# An antibody against a Mammaliicoccus pathogenicity island protein

Let's begin with the surface our antibody covers: a stretch of beta strands and their adjoining loops, mixing hydrophobic and charged side chains. It belongs to a pathogenicity island protein from Mammaliicoccus.

Here is the target: MECTKVHKQLRQIGMLTGIEDEMYMFAISHVSTIYLELKDGKWHCWRERYQVDKPTDIKLISSDSDFNTVKREMKKYIDYCNKYWNTK

And our starting Fv: VH: EVQLVESGGGLVQPGGSLRLSCAASGFTFSDYNMTWVRQAPGKGLEWIGYINSDGSRTYYASWAKSRSTISRDTSKNTVYLQMGSLRAEDMAVYYCARINAELLGALDAWGQGTTVTVSS VL: AIRMTQSPSSFSASTGDRVTITCQASESIGQFLSWYQQKPGKAPKLLIYYASKLQSGVPSRFSGSGSGTDFTLTISSLQPEDFATYYCAQSLGPSAIFIVFGGGTKVEIK

Folding the sequences together gives this model.
Amino acid sequence: MECTKVHKQLRQIGMLTGIEDEMYMFAISHVSTIYLELKDGKWHCWRERYQVDKPTDIKLISSDSDFNTVKREMKKYIDYCNKYWNTK
Amino acid sequence: EVQLVESGGGLVQPGGSLRLSCAASGFTFSDYNMTWVRQAPGKGLEWIGYINSDGSRTYYASWAKSRSTISRDTSKNTVYLQMGSLRAEDMAVYYCARINAELLGALDAWGQGTTVTVSS
Amino acid sequence: AIRMTQSPSSFSASTGDRVTITCQASESIGQFLSWYQQKPGKAPKLLIYYASKLQSGVPSRFSGSGSGTDFTLTISSLQPEDFATYYCAQSLGPSAIFIVFGGGTKVEIK
Repeated sequence: MECTKVHKQLRQIGMLTGIEDEMYMFAISHVSTIYLELKDGKWHCWRERYQVDKPTDIKLISSDSDFNTVKREMKKYIDYCNKYWNTK
Repeated sequence: EVQLVESGGGLVQPGGSLRLSCAASGFTFSDYNMTWVRQAPGKGLEWIGYINSDGSRTYYASWAKSRSTISRDTSKNTVYLQMGSLRAEDMAVYYCARINAELLGALDAWGQGTTVTVSS
Repeated sequence: AIRMTQSPSSFSASTGDRVTITCQASESIGQFLSWYQQKPGKAPKLLIYYASKLQSGVPSRFSGSGSGTDFTLTISSLQPEDFATYYCAQSLGPSAIFIVFGGGTKVEIK
């Protein structure tokens, strides 16, 4: 519905909608997931990685009120992860 | 043994509110994300919301967001669901469940549920 | 948002039958799909996680398969205690921040 430009761009990257207009996600691997959240006019992007017998590892990727800035940093991180694991 | 026990259900009037509790035992409560799920009579399972292990993040289904609050108290090993503005469609069995990241997000422990009945 | 469609909604079967239940996601969810069994008056019980992995204590007659959008739960030889309702659920990622259940499949004794 109100997923016009942002939603379309996120779908093009392969992001899934978790909560409409609030939370999107992309599974990097079976243990790592990227989250993208809109909260108080700012976009927040982070990665969570499950670890055995340790707290979940959280990496902040980008946080900005400008969607295109966060989208760019998120896409760079996804592309890095794909290249890293494909060469290993 | 891992156990989850919901309580606080009962009969409420339309427009009323409830506070449900989910007492956890048999595991390190502070290590786990938790979720609430409900089931109306004769219907399927419906996700309500989520709270992460330290309680710093909560997320809700869109229908629940305006009138629900999930919280947790590590000292009591308890998760709470507060719901207001109750309606007939809120009549259901309410379950809490443990999210197991080792099982890649599966709900590996469920309580037996607490029943909420909304009178006319 | 992601939708999960289960089929059939119900069916009758006999002890010893091979039973197959399907679940479709509206978007690819990889293998982040779990299966739950629920008997009348009881809480759901985890059977399968990550599409195909058997939960501890679950009999080996249960198996799961699929990836992406199409998933199957199979009971190789139906037992009397298997008459129940089965639910699939997606919970993308180990944190399972949001969960979507299928509508359920009721397996009844013929």

All the structures and outcomes here are computed, and none is measured. Numbering runs sequentially along each chain. Antibody residues are marked heavy or light, and each candidate is compared with the parent, the best design so far.

## Heavy arginine 57 to glutamine, light serine 28 to lysine

Heavy Arg57 rests against target Trp46, while light Ser28 grazes target Leu16.

The candidate ranks lower, so we keep the parent. Glutamine hardly reaches the tryptophan, and lysine adds no contact. Losing arginine's broad face against the ring may be the cost.

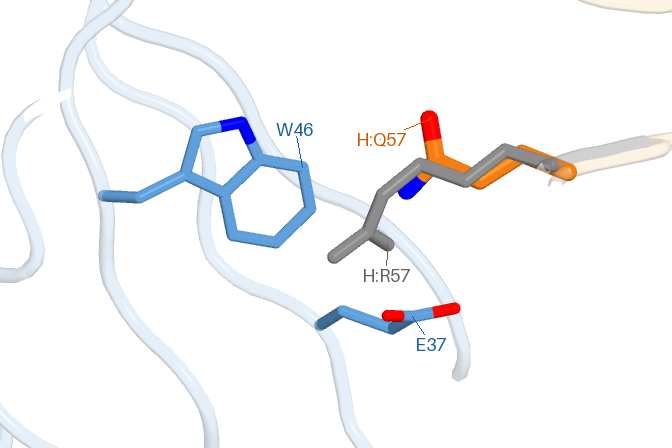
Heavy arginine 57 (gray) to glutamine (orange), with target Glu37 and Trp46 in blue. These views use one predicted model apiece and draw its polar contacts as dashes; a bond that most other predictions lack is treated as absent in the text.

## Heavy leucine 104 to tyrosine, light leucine 92 to asparagine

The heavy leucine touches target His30, and the light one meets target Leu16 and Met25.

These changes are expected to hurt, and we drop them. Both replacements keep their partners, but nearby contacts shift, with light Phe32 and Tyr50 leaving target His30. Polar asparagine may also suit its greasy neighbours poorly.

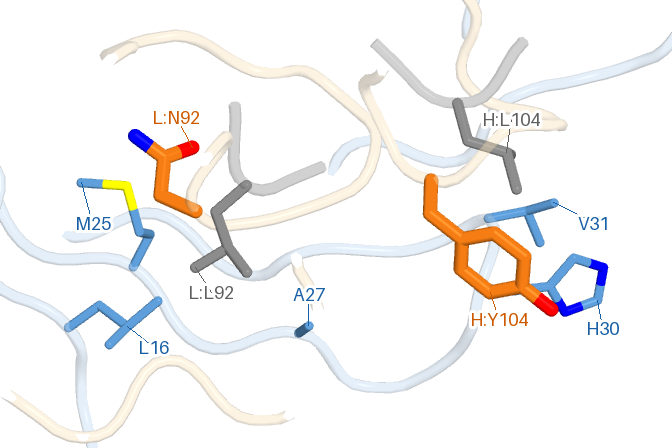
Light leucine 92 to asparagine and heavy leucine 104 to tyrosine, near target Leu16, Met25 and His30.

## Light serine 28 to valine, light tyrosine 50 to lysine

The serine only brushes target Leu16, whereas the tyrosine, in CDR-L2, lies against target His30.

The modelled interaction gets weaker, and the parent stays. Valine remains peripheral and lysine finds no steady partner, suggesting that the histidine contact matters.

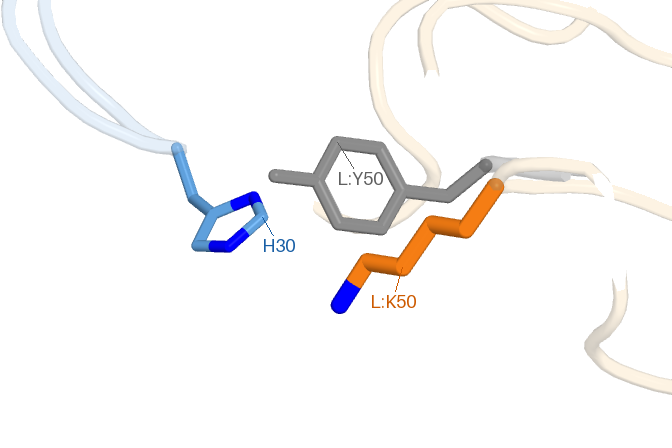
Light tyrosine 50 to lysine, beside target His30.

## Heavy alanine 101 to tryptophan, light serine 28 to valine

Heavy Ala101, in CDR-H3, sits against target Tyr50, and light Ser28 still skims target Leu16.

This is a poorer predicted binder, so we set it aside. The complex cannot be placed reliably, which leaves crowding by tryptophan as only a guess.

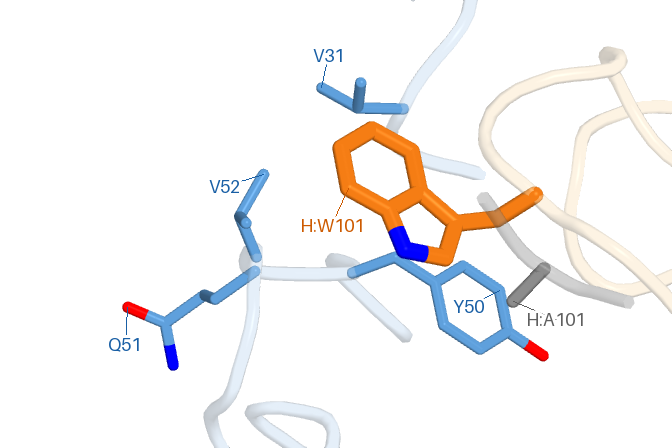
Heavy alanine 101 to tryptophan, with target Val31, Tyr50 and Val52.

## Heavy aspartate 31 to threonine, light phenylalanine 32 to tryptophan

The aspartate, in CDR-H1, has no steady partner. The phenylalanine, in CDR-L1, covers target Ala27 and His30.

The candidate ranks higher and becomes the parent. Threonine reaches target Asp53, Lys54 and Pro55, while tryptophan keeps only the alanine contact. Hydrogen bonds form from heavy Glu102 to target Tyr50 and from light Tyr50 to target His30, though some packing elsewhere goes. Removing a negative charge near target Asp53 may contribute, but we cannot separate the two changes.

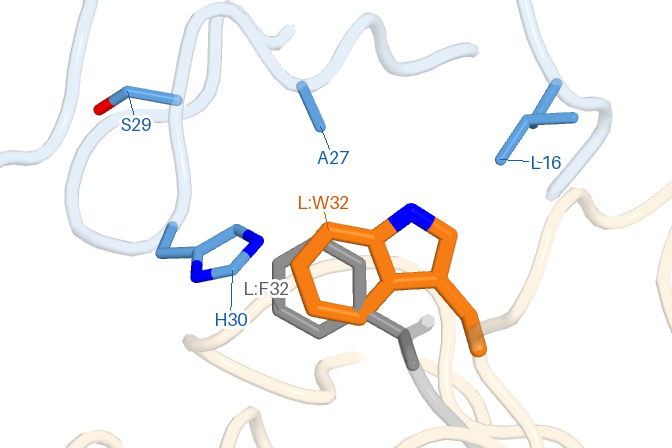
Light phenylalanine 32 to tryptophan, near target Ala27 and His30.

## Heavy tyrosine 59 to methionine, heavy glutamate 102 to aspartate

Heavy Tyr59, in CDR-H2, touches target Met23 and hydrogen-bonds to target Glu37. Heavy Glu102 leans on and hydrogen-bonds to target Tyr50.

The modelled interaction gets stronger, and both changes go forward. The shorter aspartate preserves glutamate's contacts, while methionine keeps only target Met23. These contacts don't explain the gain.

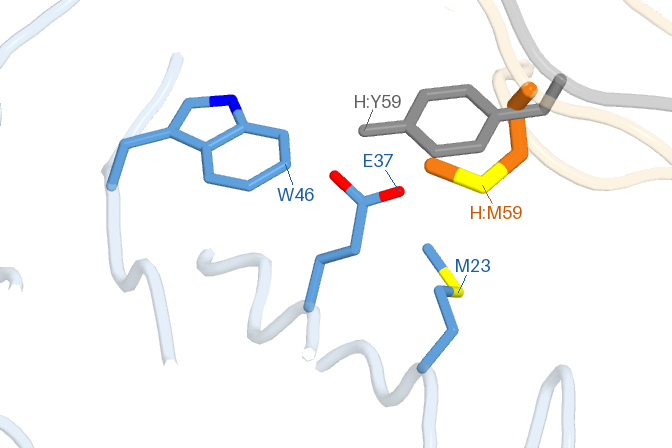
Heavy tyrosine 59 to methionine, with target Met23, Glu37 and Trp46.

## Light glutamate 27 to proline, light tyrosine 50 to arginine

In this parent, light Glu27 makes a salt bridge with target Arg11, touches target Leu16, and hydrogen-bonds to the backbone and side chain of target Thr17. Light Tyr50 holds target His30.

The candidate ranks far lower and is discarded. Proline retains only the leucine contact, and arginine has no stable partner. Losing so many polar links probably explains the fall.

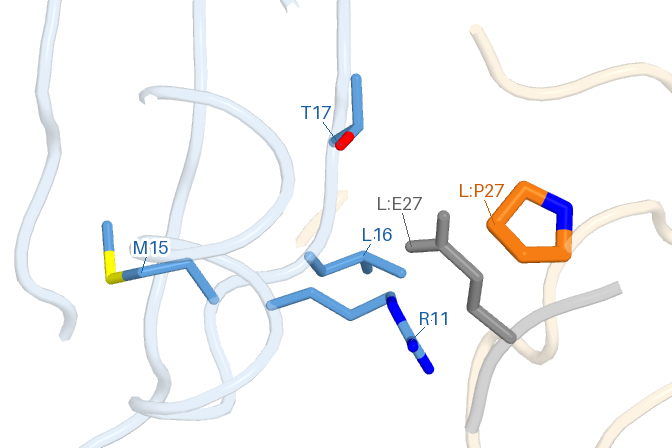
Light glutamate 27 to proline, near target Arg11, Leu16 and Thr17.

## Light tryptophan 32 to asparagine, light glycine 93 to serine

The tryptophan now covers both target Ala27 and His30. The glycine, in CDR-L3, scarcely meets target Thr33 and Tyr35.

This is expected to be a much weaker binder, so the parent stands. Serine gains a hydrogen bond to target Tyr35, but asparagine loses touch and light Tyr50 loses its hydrogen bond. The missing large ring seems the likelier cause.

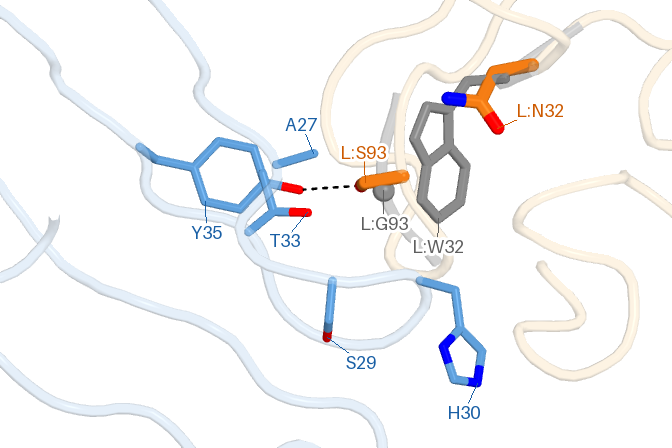
Light glycine 93 to serine and tryptophan 32 to asparagine, with target Ala27, His30, Thr33 and Tyr35.

## Light isoleucine 29 to aspartate, light glycine 93 to glutamine

Light Ile29 leans on target Leu16, and light Gly93 again just grazes target Thr33 and Tyr35.

The pair is expected to hurt, and we keep neither. Glutamine does reach target Met25 and Thr33, but light Ser95 loses its hydrogen bond to target Glu48. Aspartate also puts a charge against the leucine, which is probably unfavorable.

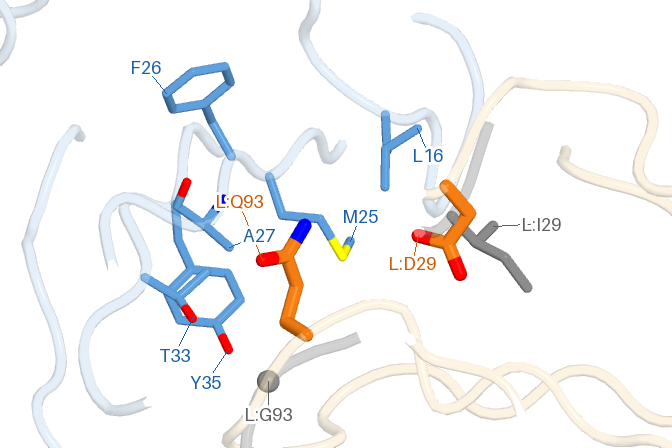
Light glycine 93 to glutamine and isoleucine 29 to aspartate, near target Leu16, Met25 and Thr33.

## Heavy alanine 101 to asparagine, light phenylalanine 98 to proline

The alanine touches target Tyr50. The phenylalanine, in CDR-L3, spreads across target Gly18, Ile19, Met23 and Met25.

We get a far poorer predicted binder and stay with the parent. There is no trustworthy structure to inspect, but proline plausibly leaves that hydrophobic patch uncovered or distorts the loop.

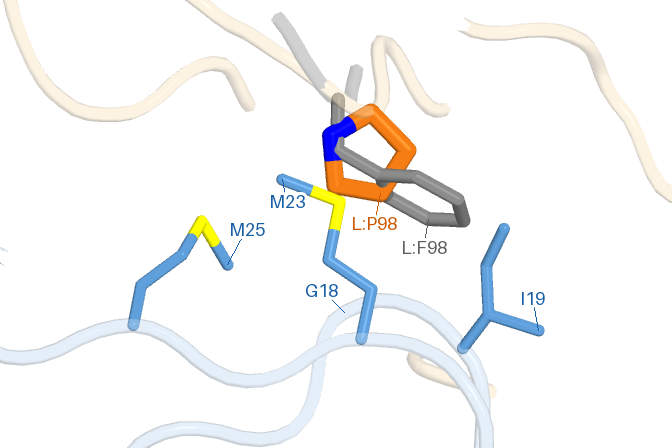
Light phenylalanine 98 to proline, with target Gly18, Ile19, Met23 and Met25.

## Heavy alanine 101 to proline, light leucine 92 to isoleucine

We return to the alanine beside target Tyr50, and to the leucine on target Leu16, Met25 and Ala27.

These changes are expected to help, giving us a new parent. Both positions keep the same partners, so contacts offer no explanation. Perhaps proline steadies CDR-H3, or isoleucine fits more snugly.

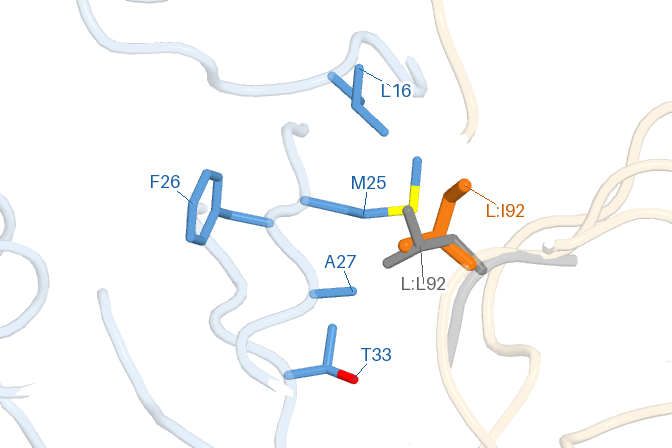
Light leucine 92 to isoleucine, near target Leu16, Met25 and Ala27.

## Light serine 95 to glutamine, light phenylalanine 98 to methionine

The serine hydrogen-bonds to target Glu48, and the phenylalanine covers its hydrophobic patch.

The modelled interaction gets much weaker, and neither change survives. Glutamine hydrogen-bonds to target Thr33, Tyr35 and the Glu48 backbone, but methionine misses target Met23, and light Ile2 loses a backbone hydrogen bond to target Thr17. The new bonds apparently cannot offset the losses.

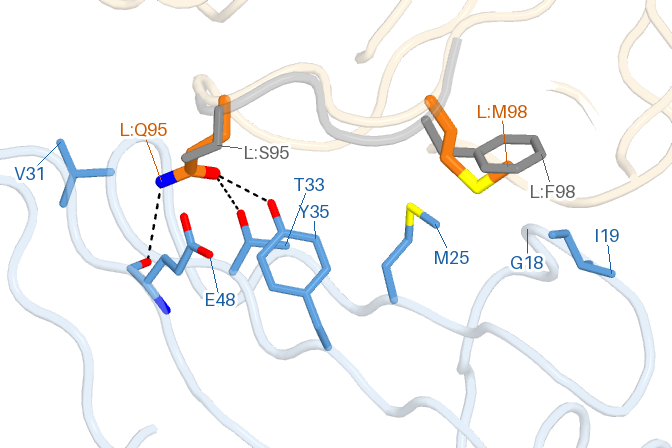
Light phenylalanine 98 to methionine and serine 95 to glutamine, with target Ile19, Met25, Tyr35 and Glu48.

## Heavy leucine 104 to threonine, light proline 94 to glutamine

Both original residues touch target His30, and the proline also meets target Val31 and Tyr50.

This candidate ranks far lower, leaving the parent in place. Threonine makes no steady contact, and glutamine keeps only the valine and tyrosine. Uncovering the histidine is a likely cost.

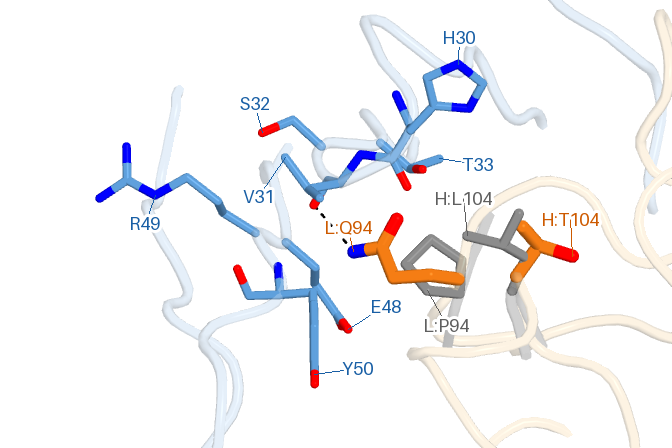
Light proline 94 to glutamine and heavy leucine 104 to threonine, near target His30, Val31 and Tyr50.

## Heavy tyrosine 50 to threonine, light tyrosine 50 to arginine

The heavy tyrosine brushes target Glu48. The light one rests on and hydrogen-bonds to target His30.

The result is expected to be a weaker binder, so we pass on it. Threonine loses contact, while arginine this time keeps both histidine interactions. The contacts explain little, though either ring might help support its loop.

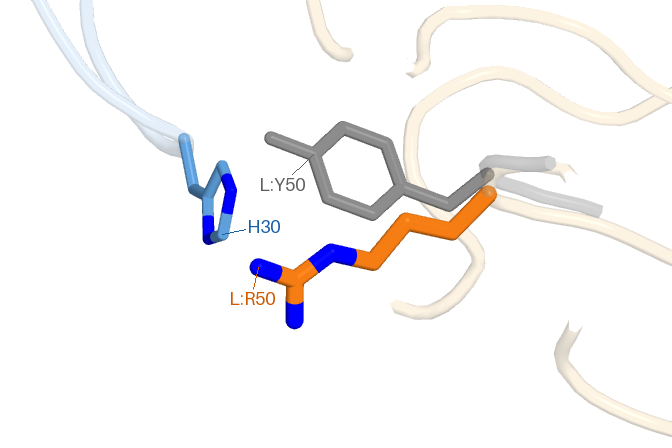
Light tyrosine 50 to arginine, beside target His30.

## Light serine 95 to leucine, light phenylalanine 98 to tyrosine

Again, the serine bonds to target Glu48, and the phenylalanine spans the patch around target Met23.

The candidate ranks lower and is dropped. Tyrosine keeps the patch, while leucine trades the hydrogen bond for packing against target Glu48, Tyr50 and Thr56. Several neighbouring contacts disappear, so the added bulk may displace CDR-L3.

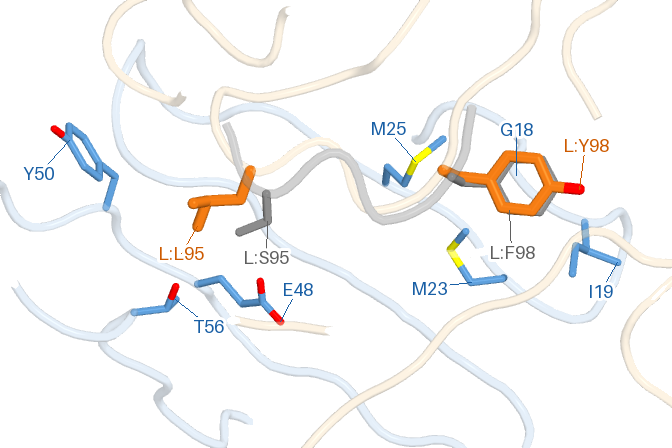
Light phenylalanine 98 to tyrosine and serine 95 to leucine, with target Met23, Met25, Glu48 and Tyr50.

## The resulting design

Our best design ranks far above the start. It carries heavy Thr31, Met59, Pro101 and Asp102, with light Trp32 and Ile92. These arrive in pairs, so none earns credit alone, and heavy Thr31 is not among the final contacts.

Here is its sequence: VH: EVQLVESGGGLVQPGGSLRLSCAASGFTFSTYNMTWVRQAPGKGLEWIGYINSDGSRTMYASWAKSRSTISRDTSKNTVYLQMGSLRAEDMAVYYCARINPDLLGALDAWGQGTTVTVSS VL: AIRMTQSPSSFSASTGDRVTITCQASESIGQWLSWYQQKPGKAPKLLIYYASKLQSGVPSRFSGSGSGTDFTLTISSLQPEDFATYYCAQSIGPSAIFIVFGGGTKVEIK

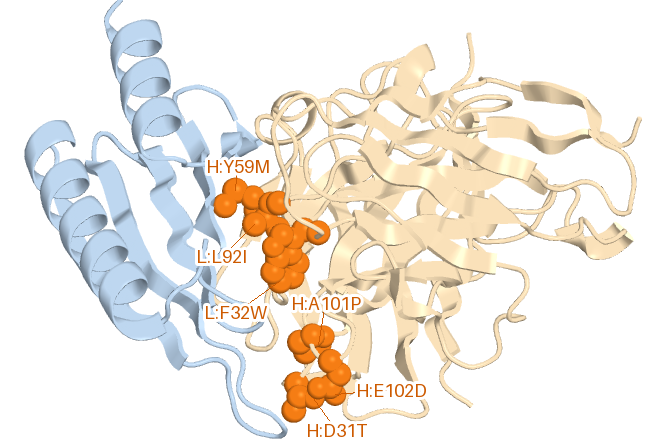
The final complex, with the target pale blue, the binder pale orange and changed side chains as orange spheres.

So what does this target want? Across its strands, the predictions favor hydrophobic cover: light Phe98 over target Ile19, Met23 and Met25, supported by light Ile92, light Ile97 and heavy Met59. Around target His30, they favor aromatic light Trp32 and Tyr50 with nonpolar light Pro94 and heavy Leu104. Beside target Tyr50, they favor compact heavy Pro101 and hydrogen-bonding heavy Asp102.

They also favor keeping the polar partners: light Glu27 with target Arg11 and Thr17, small light Ser95 with target Glu48, and heavy Arg57 against target Trp46. Heavy Lys65 pairs with target Glu22, though no candidate tests it.

Finally, the predictions argue against putting polar side chains on the hydrophobic patch, uncovering target His30, or giving up the light chain's aromatic packing for extra hydrogen bonds.